# Design review: a minibinder against translation elongation factor-like protein

Target sequence: MPQLEKVGEVTHYYTRIGVAVVRVTAPLRVGDRIAIKGHTTSFEQTVESMQIEHEAIEEAKPGDLIGLKVVDRVREGDIVYKVVE

Starting binder sequence: REEEIKREVTRIFLRYAEDESSEALERAANEIYDYLRRLGLNLDEVQYYFMFLYRLREEHKARRRAAQ

In silico complex, binder last:
Amino acid sequence: MPQLEKVGEVTHYYTRIGVAVVRVTAPLRVGDRIAIKGHTTSFEQTVESMQIEHEAIEEAKPGDLIGLKVVDRVREGDIVYKVVE
Amino acid sequence: REEEIKREVTRIFLRYAEDESSEALERAANEIYDYLRRLGLNLDEVQYYFMFLYRLREEHKARRRAAQ
């Protein structure tokens, strides 16, 4: 059965480009399945790309502030979970 | 060229900087989006400058708290 591990928190959402600003709290990789959940938010997606500064990255580490492309609207305070198993 | 773009992004940010709300950040971002797209930047490049914008806002907030 799938389990959810918190890997980050949304701190802002740029609507014009569909990008969430995420503070990462546990390792997260391109290709991981994630769930983003909050009061008005509940959806799953695969991590297609992440960016730090001017570089696309394959792995985000705890403490990183990343741009994450999301398939649906998110809100500040929404929690990003990695779907494990 | 990157430094010139960062200076203009900063100039635009400063017009909104007194309002720390997410709505104000989004207004600054929308103005910056239009500027960056006029320069021909693709969406990945826009994302880079949007992350720079986010850091500017966080630095500005931190300086205001330290001054109190």
């Amino acid at each position: 059965m799938p389990q959810l591990e918190k890997v980050g928190e949304v701190t802002h959402y740029y609507t014009r480009i569909g990008v969430a600003v995420v503070r990462v709290t546990a390792p997260l990789r391109v290709g991981d399945r994630i769930a983003i959940k909050g009061h008005t938010t509940s959806f799953e997606q695969t991590v297609e790309s992440m960016q730090i500064e001017h570089e696309a990255i394959e792995e985000a580490k705890p403490g990183d502030l990343i741009g994450l492309k999301v398939v649906d609207r998110v809100r500040e305070g929404d929690i990003v979970y990695k779907v494990v198993e | 060229r990157e430094e010139e773009i960062k200076r203009e992004v900063t100039r635009i940010f400063l017009r909104y900087a007194e309002d720390e709300s997410s709505e104000a950040l989004e207004r600054a971002a929308n103005e910056i989006y239009d500027y960056l797209r006029r320069l021909g930047l693709n969406l990945d490049e826009v994302q880079y400058y949007f992350m720079f914008l986010y850091r500017l806002r966080e630095e500005h907030k931190a300086r205001r708290r330290a001054a109190q």

All structures and binding effects described here were predicted by computation, and none was measured.

## 1. L25->H and D44->H

The first mutant combined L25->H with D44->H and was predicted to be harmless, though no improvement, so the starting design remained the current lead. H25 left target H12 to hydrogen-bond with target Y14, while H44 traded a salt bridge to target K69 for hydrogen bonds to target Q51 and H54. These may have offset the hydrogen bonds lost by binder S22 and E26.

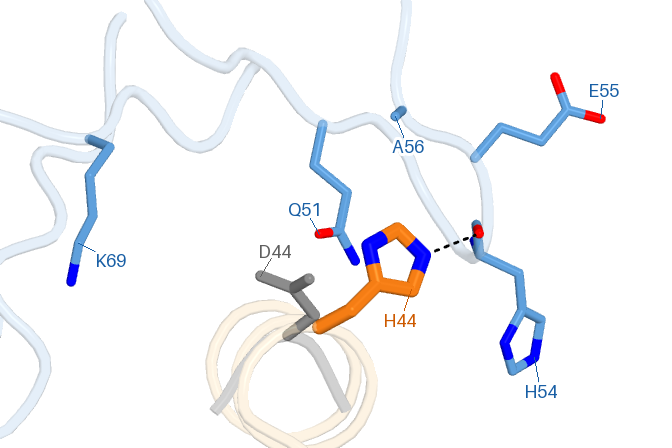
Binder edit D44->H is shown with the old side chain gray, the new one orange, and target Q51, H54, E55, A56 and K69 blue. Here and below, any dashes link polar atoms that lie close in one sampled model; the text goes by what most predictions agree on, which may be fewer bonds.

## 2. A29->Q and Q47->L

Pairing A29->Q with Q47->L gave a large predicted loss. A29 had rested against target Y14, and Q47 had lain against target I17, V19 and Q51 while hydrogen-bonding to the G67 backbone. The mutant could not be placed reliably on the target, so crowding by the longer Q29 was only one possible cause.

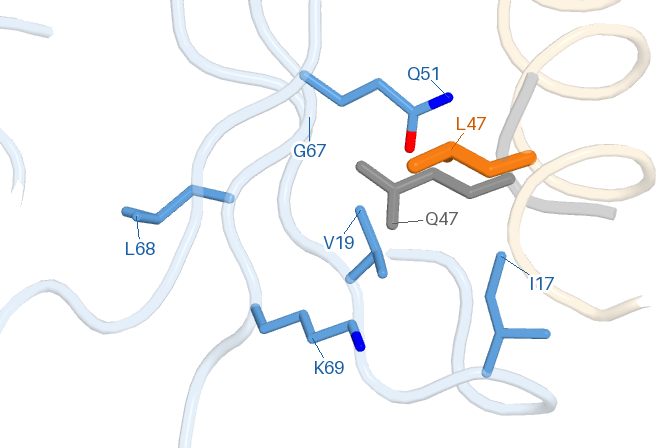
Binder edit Q47->L appears with target I17, V19, Q51 and G67.

## 3. S22->T and M51->V

S22->T with M51->V was predicted to be very harmful. M51 had nestled against target V21, L65, I66 and G67, a largely hydrophobic patch that V51 only grazed. T22 lost serine's hydrogen bond to target E76. Valine was probably too short for the patch, although its effect was not isolated.

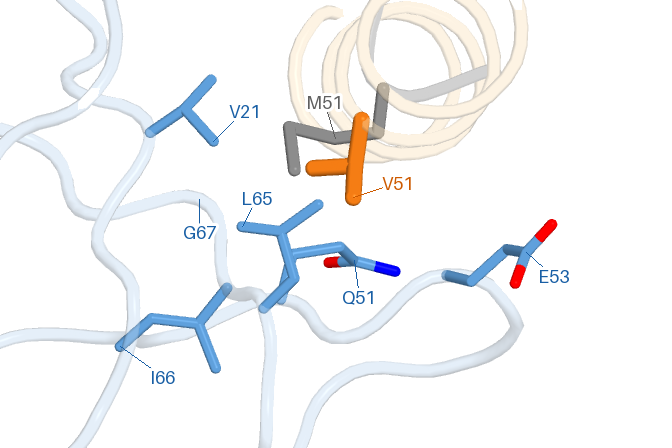
Binder edit M51->V is drawn with target V21, L65, I66 and G67.

## 4. N30->Q and L53->I

The edits N30->Q and L53->I produced a predicted loss. Q30 added a hydrogen bond to target R16, but that arginine's salt bridge with binder D34 disappeared. I53 kept little of leucine's contact with target Y14. The new bond apparently did not repay the lost charge pairing and packing.

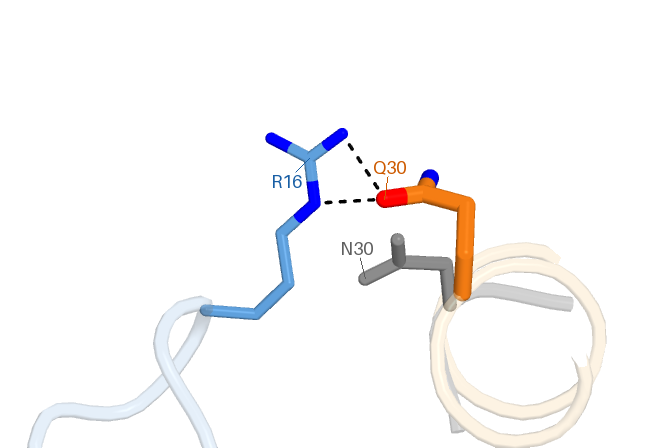
Binder edit N30->Q is shown beside target R16.

## 5. L25->I and N30->L

L25->I and N30->L, both in helix 2, brought a large predicted loss. The original side chains had leaned on target H12 and R16, respectively. No dependable binding arrangement emerged for this mutant, leaving no new contacts to explain the result.

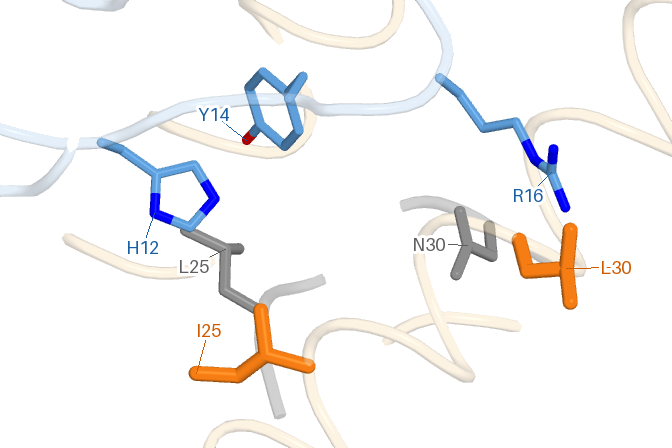
Binder edits L25->I and N30->L appear with target H12, Y14 and R16.

## 6. D44->R and Q47->V

D44->R and Q47->V, both in helix 3, brought a predicted gain, and this mutant became the current lead. R44 gave up the salt bridge to target K69, lay along target Q51 and H54, and hydrogen-bonded to Q51 through its own backbone. Of glutamine's partners, V47 retained only target Q51, while binder L43 gained contact with target I17. The compact valine may have let this end of the helix settle better, but neither edit could be credited alone.

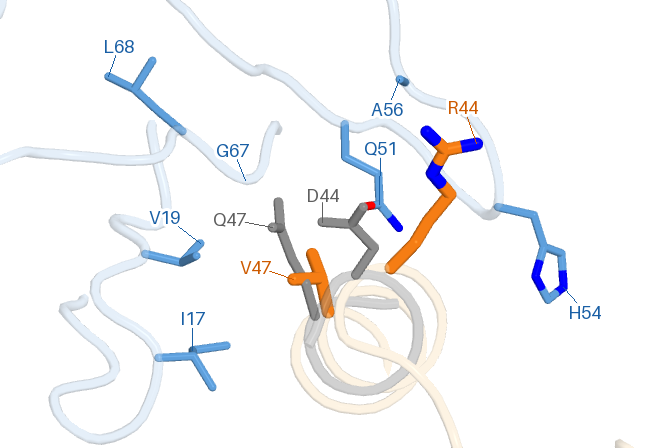
Binder edits Q47->V and D44->R are drawn with target I17, V19, Q51, H54 and G67.

## 7. Y54->S and R57->Y

A mutant carrying Y54->S and R57->Y showed a large predicted loss. Y54 had hydrogen-bonded to target T11 and covered target H12, V21 and L65, whereas S54 bonded only to target Y14. Y57 found no lasting partner where arginine had brushed target T11. Removing the ring at position 54 likely left hydrophobic surface uncovered.

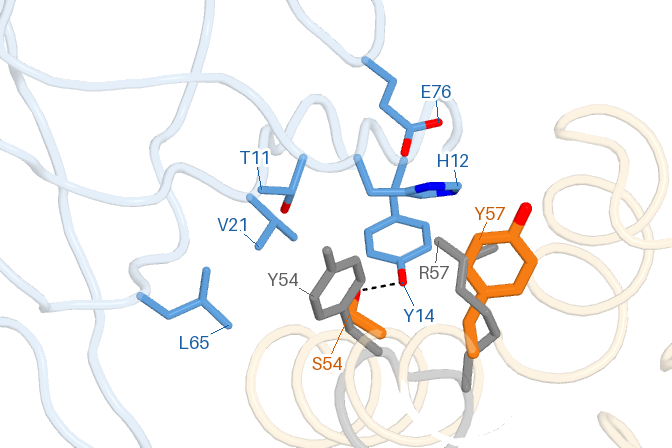
Binder edits Y54->S and R57->Y appear with target T11, H12, Y14, V21 and L65.

## 8. E26->R and R57->L

Together, E26->R and R57->L were predicted to be harmful. E26 had hydrogen-bonded to both the side chain and backbone of target T15, and R26 held neither. L57 reached target H12, but binder S22, L25 and A29 lost their contacts. Arginine could not replace a carboxylate as a hydrogen-bond acceptor, which plausibly loosened helix 2.

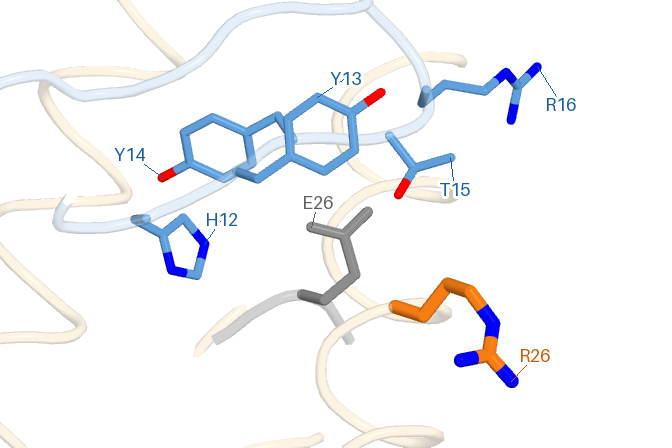
Binder edit E26->R is shown with the target stretch from H12 to R16.

## 9. L25->R and D34->T

Combining L25->R with D34->T led to a large predicted loss. R25 only skimmed target H12, where leucine had sat, and the neutral T34 could not keep the salt bridge to target R16. Binder S22 and E26 also lost hydrogen bonds, suggesting a weaker hold along the length of helix 2.

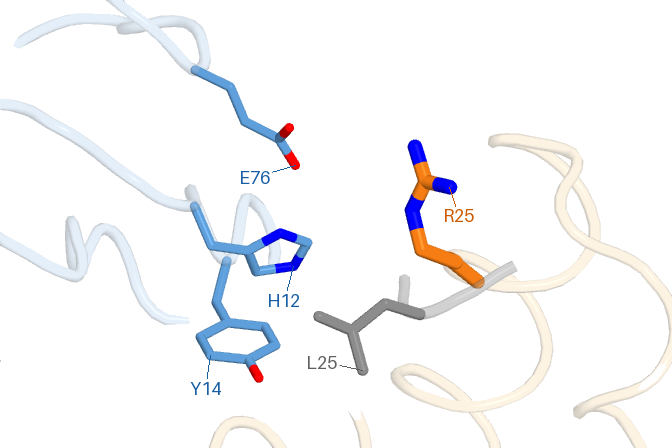
Binder edit L25->R is drawn with target H12, Y14 and E76.

## 10. L25->N and R55->E

L25->N plus R55->E was predicted to be strongly harmful. The polar N25 lost leucine's contact with target H12, and binder S22 and E26 again shed hydrogen bonds. R55 had lightly touched target E53, so an acid there may have added repulsion, although E55 made no persistent contact.

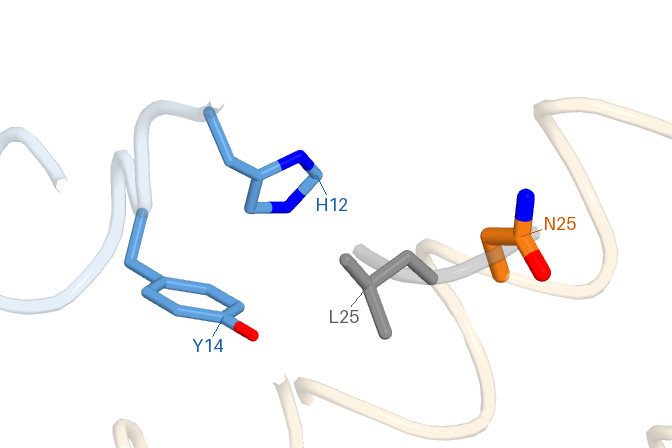
Binder edit L25->N appears beside target H12 and Y14.

## 11. R44->S and M51->A

With R44->S and M51->A, the predicted loss was large. Both edits shortened long side chains, one from beside target Q51 and H54 and the other from the target's V21, L65 and I66 patch. Lost packing was a reasonable explanation, but the modelled complex was too uncertain to confirm it.

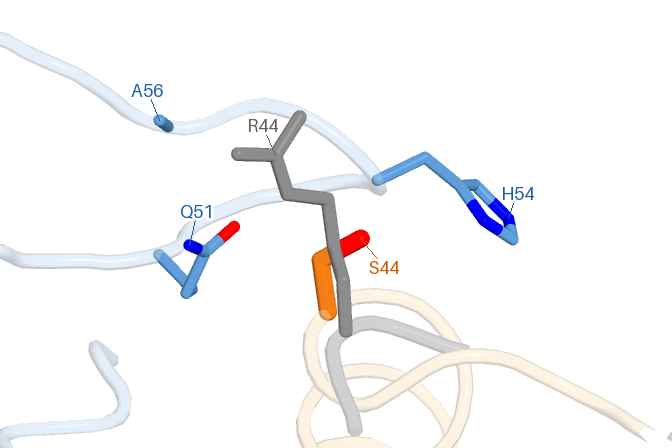
Binder edit R44->S is shown with target Q51, H54 and A56.

## 12. Y48->N and M51->H

Introducing Y48->N and M51->H caused a large predicted loss. Y48 had rested on target E53 and H54, and M51 on the hydrophobic patch. Histidine may have been too polar and rigid to replace methionine, but without a trustworthy placement the new contacts could not be read.

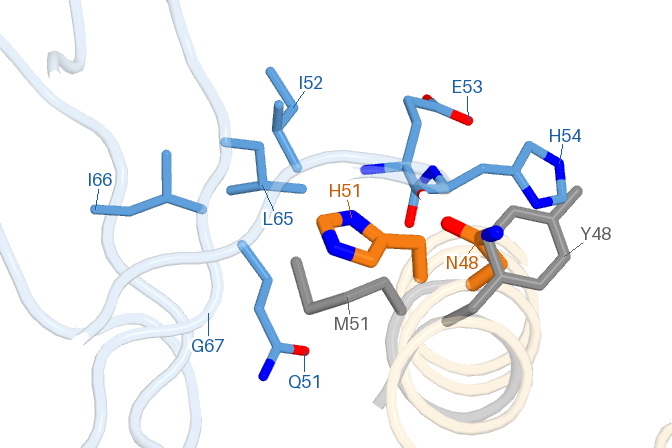
Binder edits M51->H and Y48->N are drawn with target E53, H54, L65, I66 and G67.

## 13. I32->V and F50->H

I32->V with F50->H was predicted to be helpful, and both edits joined R44 and V47 in the current lead. Position 32 had no regular target partner before or after. Like phenylalanine, H50 lay against target Y14 and I17 and hydrogen-bonded to Y14 through its backbone. Binder L43, V46 and L53 actually lost packing, so the contacts did not explain the gain.

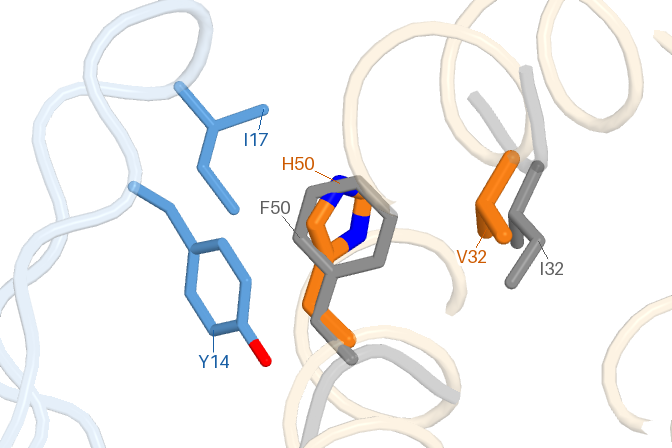
Binder edits F50->H and I32->V appear with target Y14 and I17.

## 14. E2->W and D34->E

The mutant with E2->W and D34->E registered a predicted loss. In helix 1 of the current lead, E2 hydrogen-bonded to target H54, and tryptophan offered nothing in its place. E34 preserved the salt bridge to target R16. The missing hydrogen bond was the visible difference, though the longer acid may also have carried a cost.

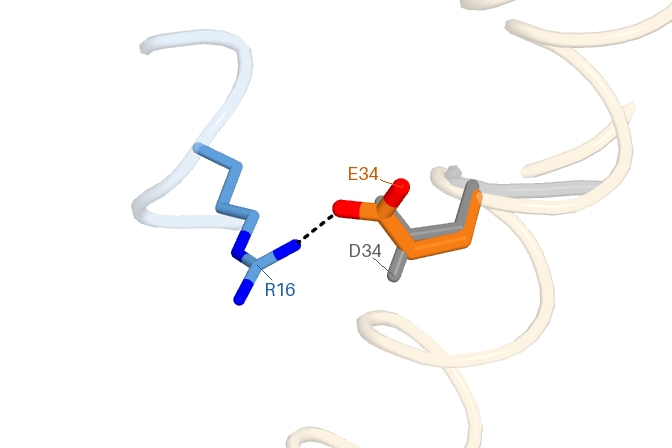
Binder edit D34->E is shown beside target R16.

## 15. S22->P and L53->Y

S22->P and L53->Y were predicted to be very harmful as a pair. Proline removed the hydrogen bond to target E76, while Y53, like leucine, only brushed target Y14. Binder L25 and E26 also lost interactions with target H12 and T15, so proline may have shifted the beginning of helix 2.

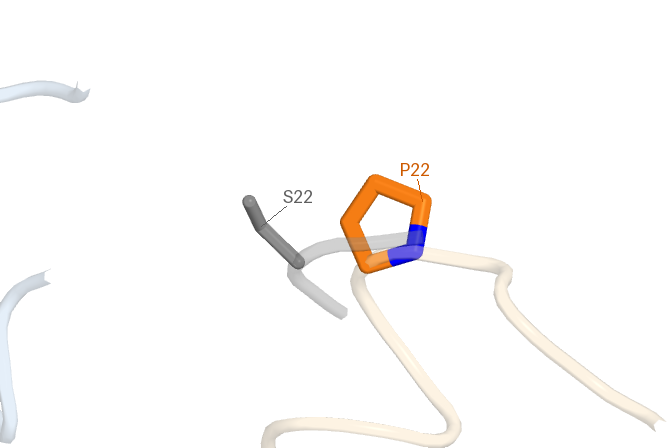
Binder edit S22->P is shown with the old binder overlaid on the new pose.

## 16. N30->D and V47->F

For N30->D with V47->F, the outcome was a large predicted loss. D30 turned a simple contact with target R16 into a salt bridge, and F47 reached beyond target Q51 to V19 and G67. These added contacts did not account for the result, though the ring may have been too bulky for its site.

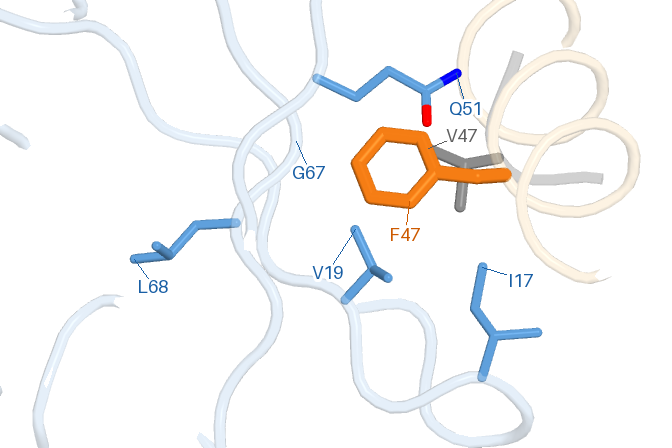
Binder edit V47->F is drawn with target I17, V19, Q51 and G67.

## 17. S22->L and Y48->H

S22->L alongside Y48->H was predicted to be highly harmful. H48 stayed against target E53 and H54 and added hydrogen bonds to both. L22 touched target E76 but could not replace serine's hydrogen bond, and binder E26 lost its bond to the target T15 backbone. The helix 2 losses may have outweighed the additions.

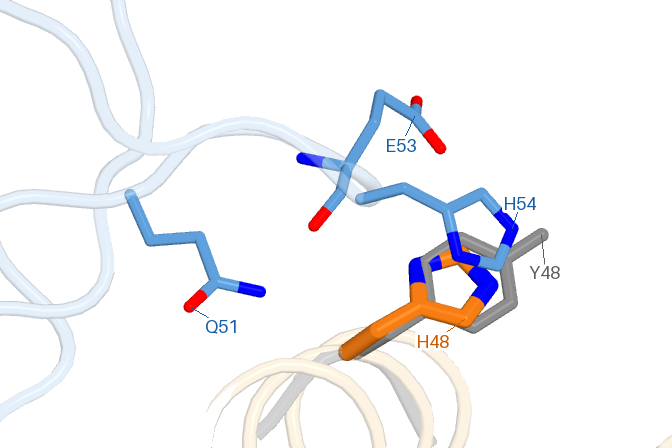
Binder edit Y48->H appears with target Q51, E53 and H54.

## 18. Y48->W and Y54->W

The aromatic swaps Y48->W and Y54->W gave a large predicted loss. Both tryptophans kept the tyrosines' contacts, and W48 gained a hydrogen bond to target H54 as binder E2 lost its own. So small a change in contacts left the loss unexplained, although the larger rings may have fitted less comfortably.

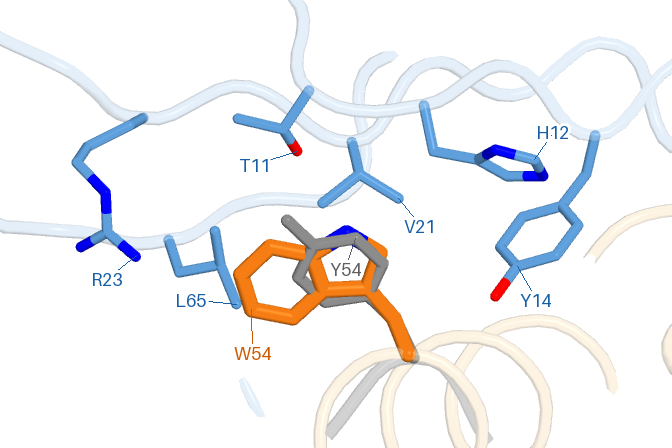
Binder edit Y54->W is shown with target T11, H12, Y14, V21 and L65.

## 19. E26->D and L53->F

E26->D combined with L53->F resulted in a large predicted loss. D26 lost glutamate's hydrogen bonds to target T15, probably for lack of reach, while F53 remained as marginal to target Y14 as leucine had been. Binder V46 regained target I17, but binder S22 lost its bond to target E76 and M51 its contact with target G67.

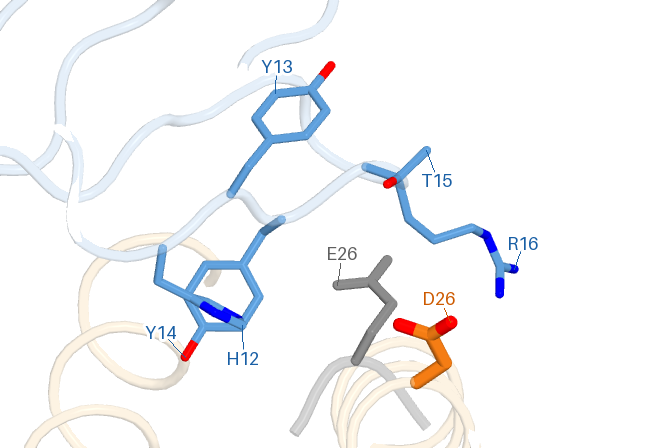
Binder edit E26->D is drawn with the target stretch from H12 to R16.

## The best design and what the predictions favor

Mutant 13 was the best design overall. It carried I32->V, D44->R, Q47->V and F50->H, with a confidently modelled interface and a large predicted gain over the start.

Final binder sequence: REEEIKREVTRIFLRYAEDESSEALERAANEVYDYLRRLGLNLREVVYYHMFLYRLREEHKARRRAAQ

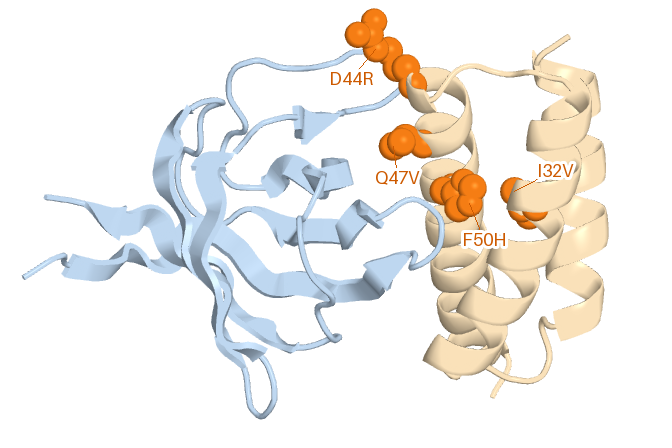
The whole final complex is shown with the target pale blue, the binder pale orange and the side chains that differ from the start as orange spheres.

On binder helix 3, the predictions favor a long, flexible hydrophobic residue at M51 and a tyrosine at Y54, which together cover target V21 and L65. Around them, they favor the ring of Y48 on target E53 and H54, the ring of H50 on target Y14 and I17, and a long R44 paired with a compact V47 at target Q51.

On helix 2, they favor a hydroxyl at S22 for target E76, glutamate's reach at E26 for target T15, and an aspartate at D34 for target R16. Binder L25, A29, N30 and Y33 supply the packing between these, and E2 adds a hydrogen bond from helix 1 to target H54.

The predictions argue against shrinking binder positions 51 or 54, placing bulkier rings at 47, 48 or 54, and disturbing the hydrogen bonds of S22 and E26, whose partial loss was tolerated only in mutant 1. Added contacts alone were a poor guide to predicted binding. Because every mutant carried two edits, each single-position preference remains an inference.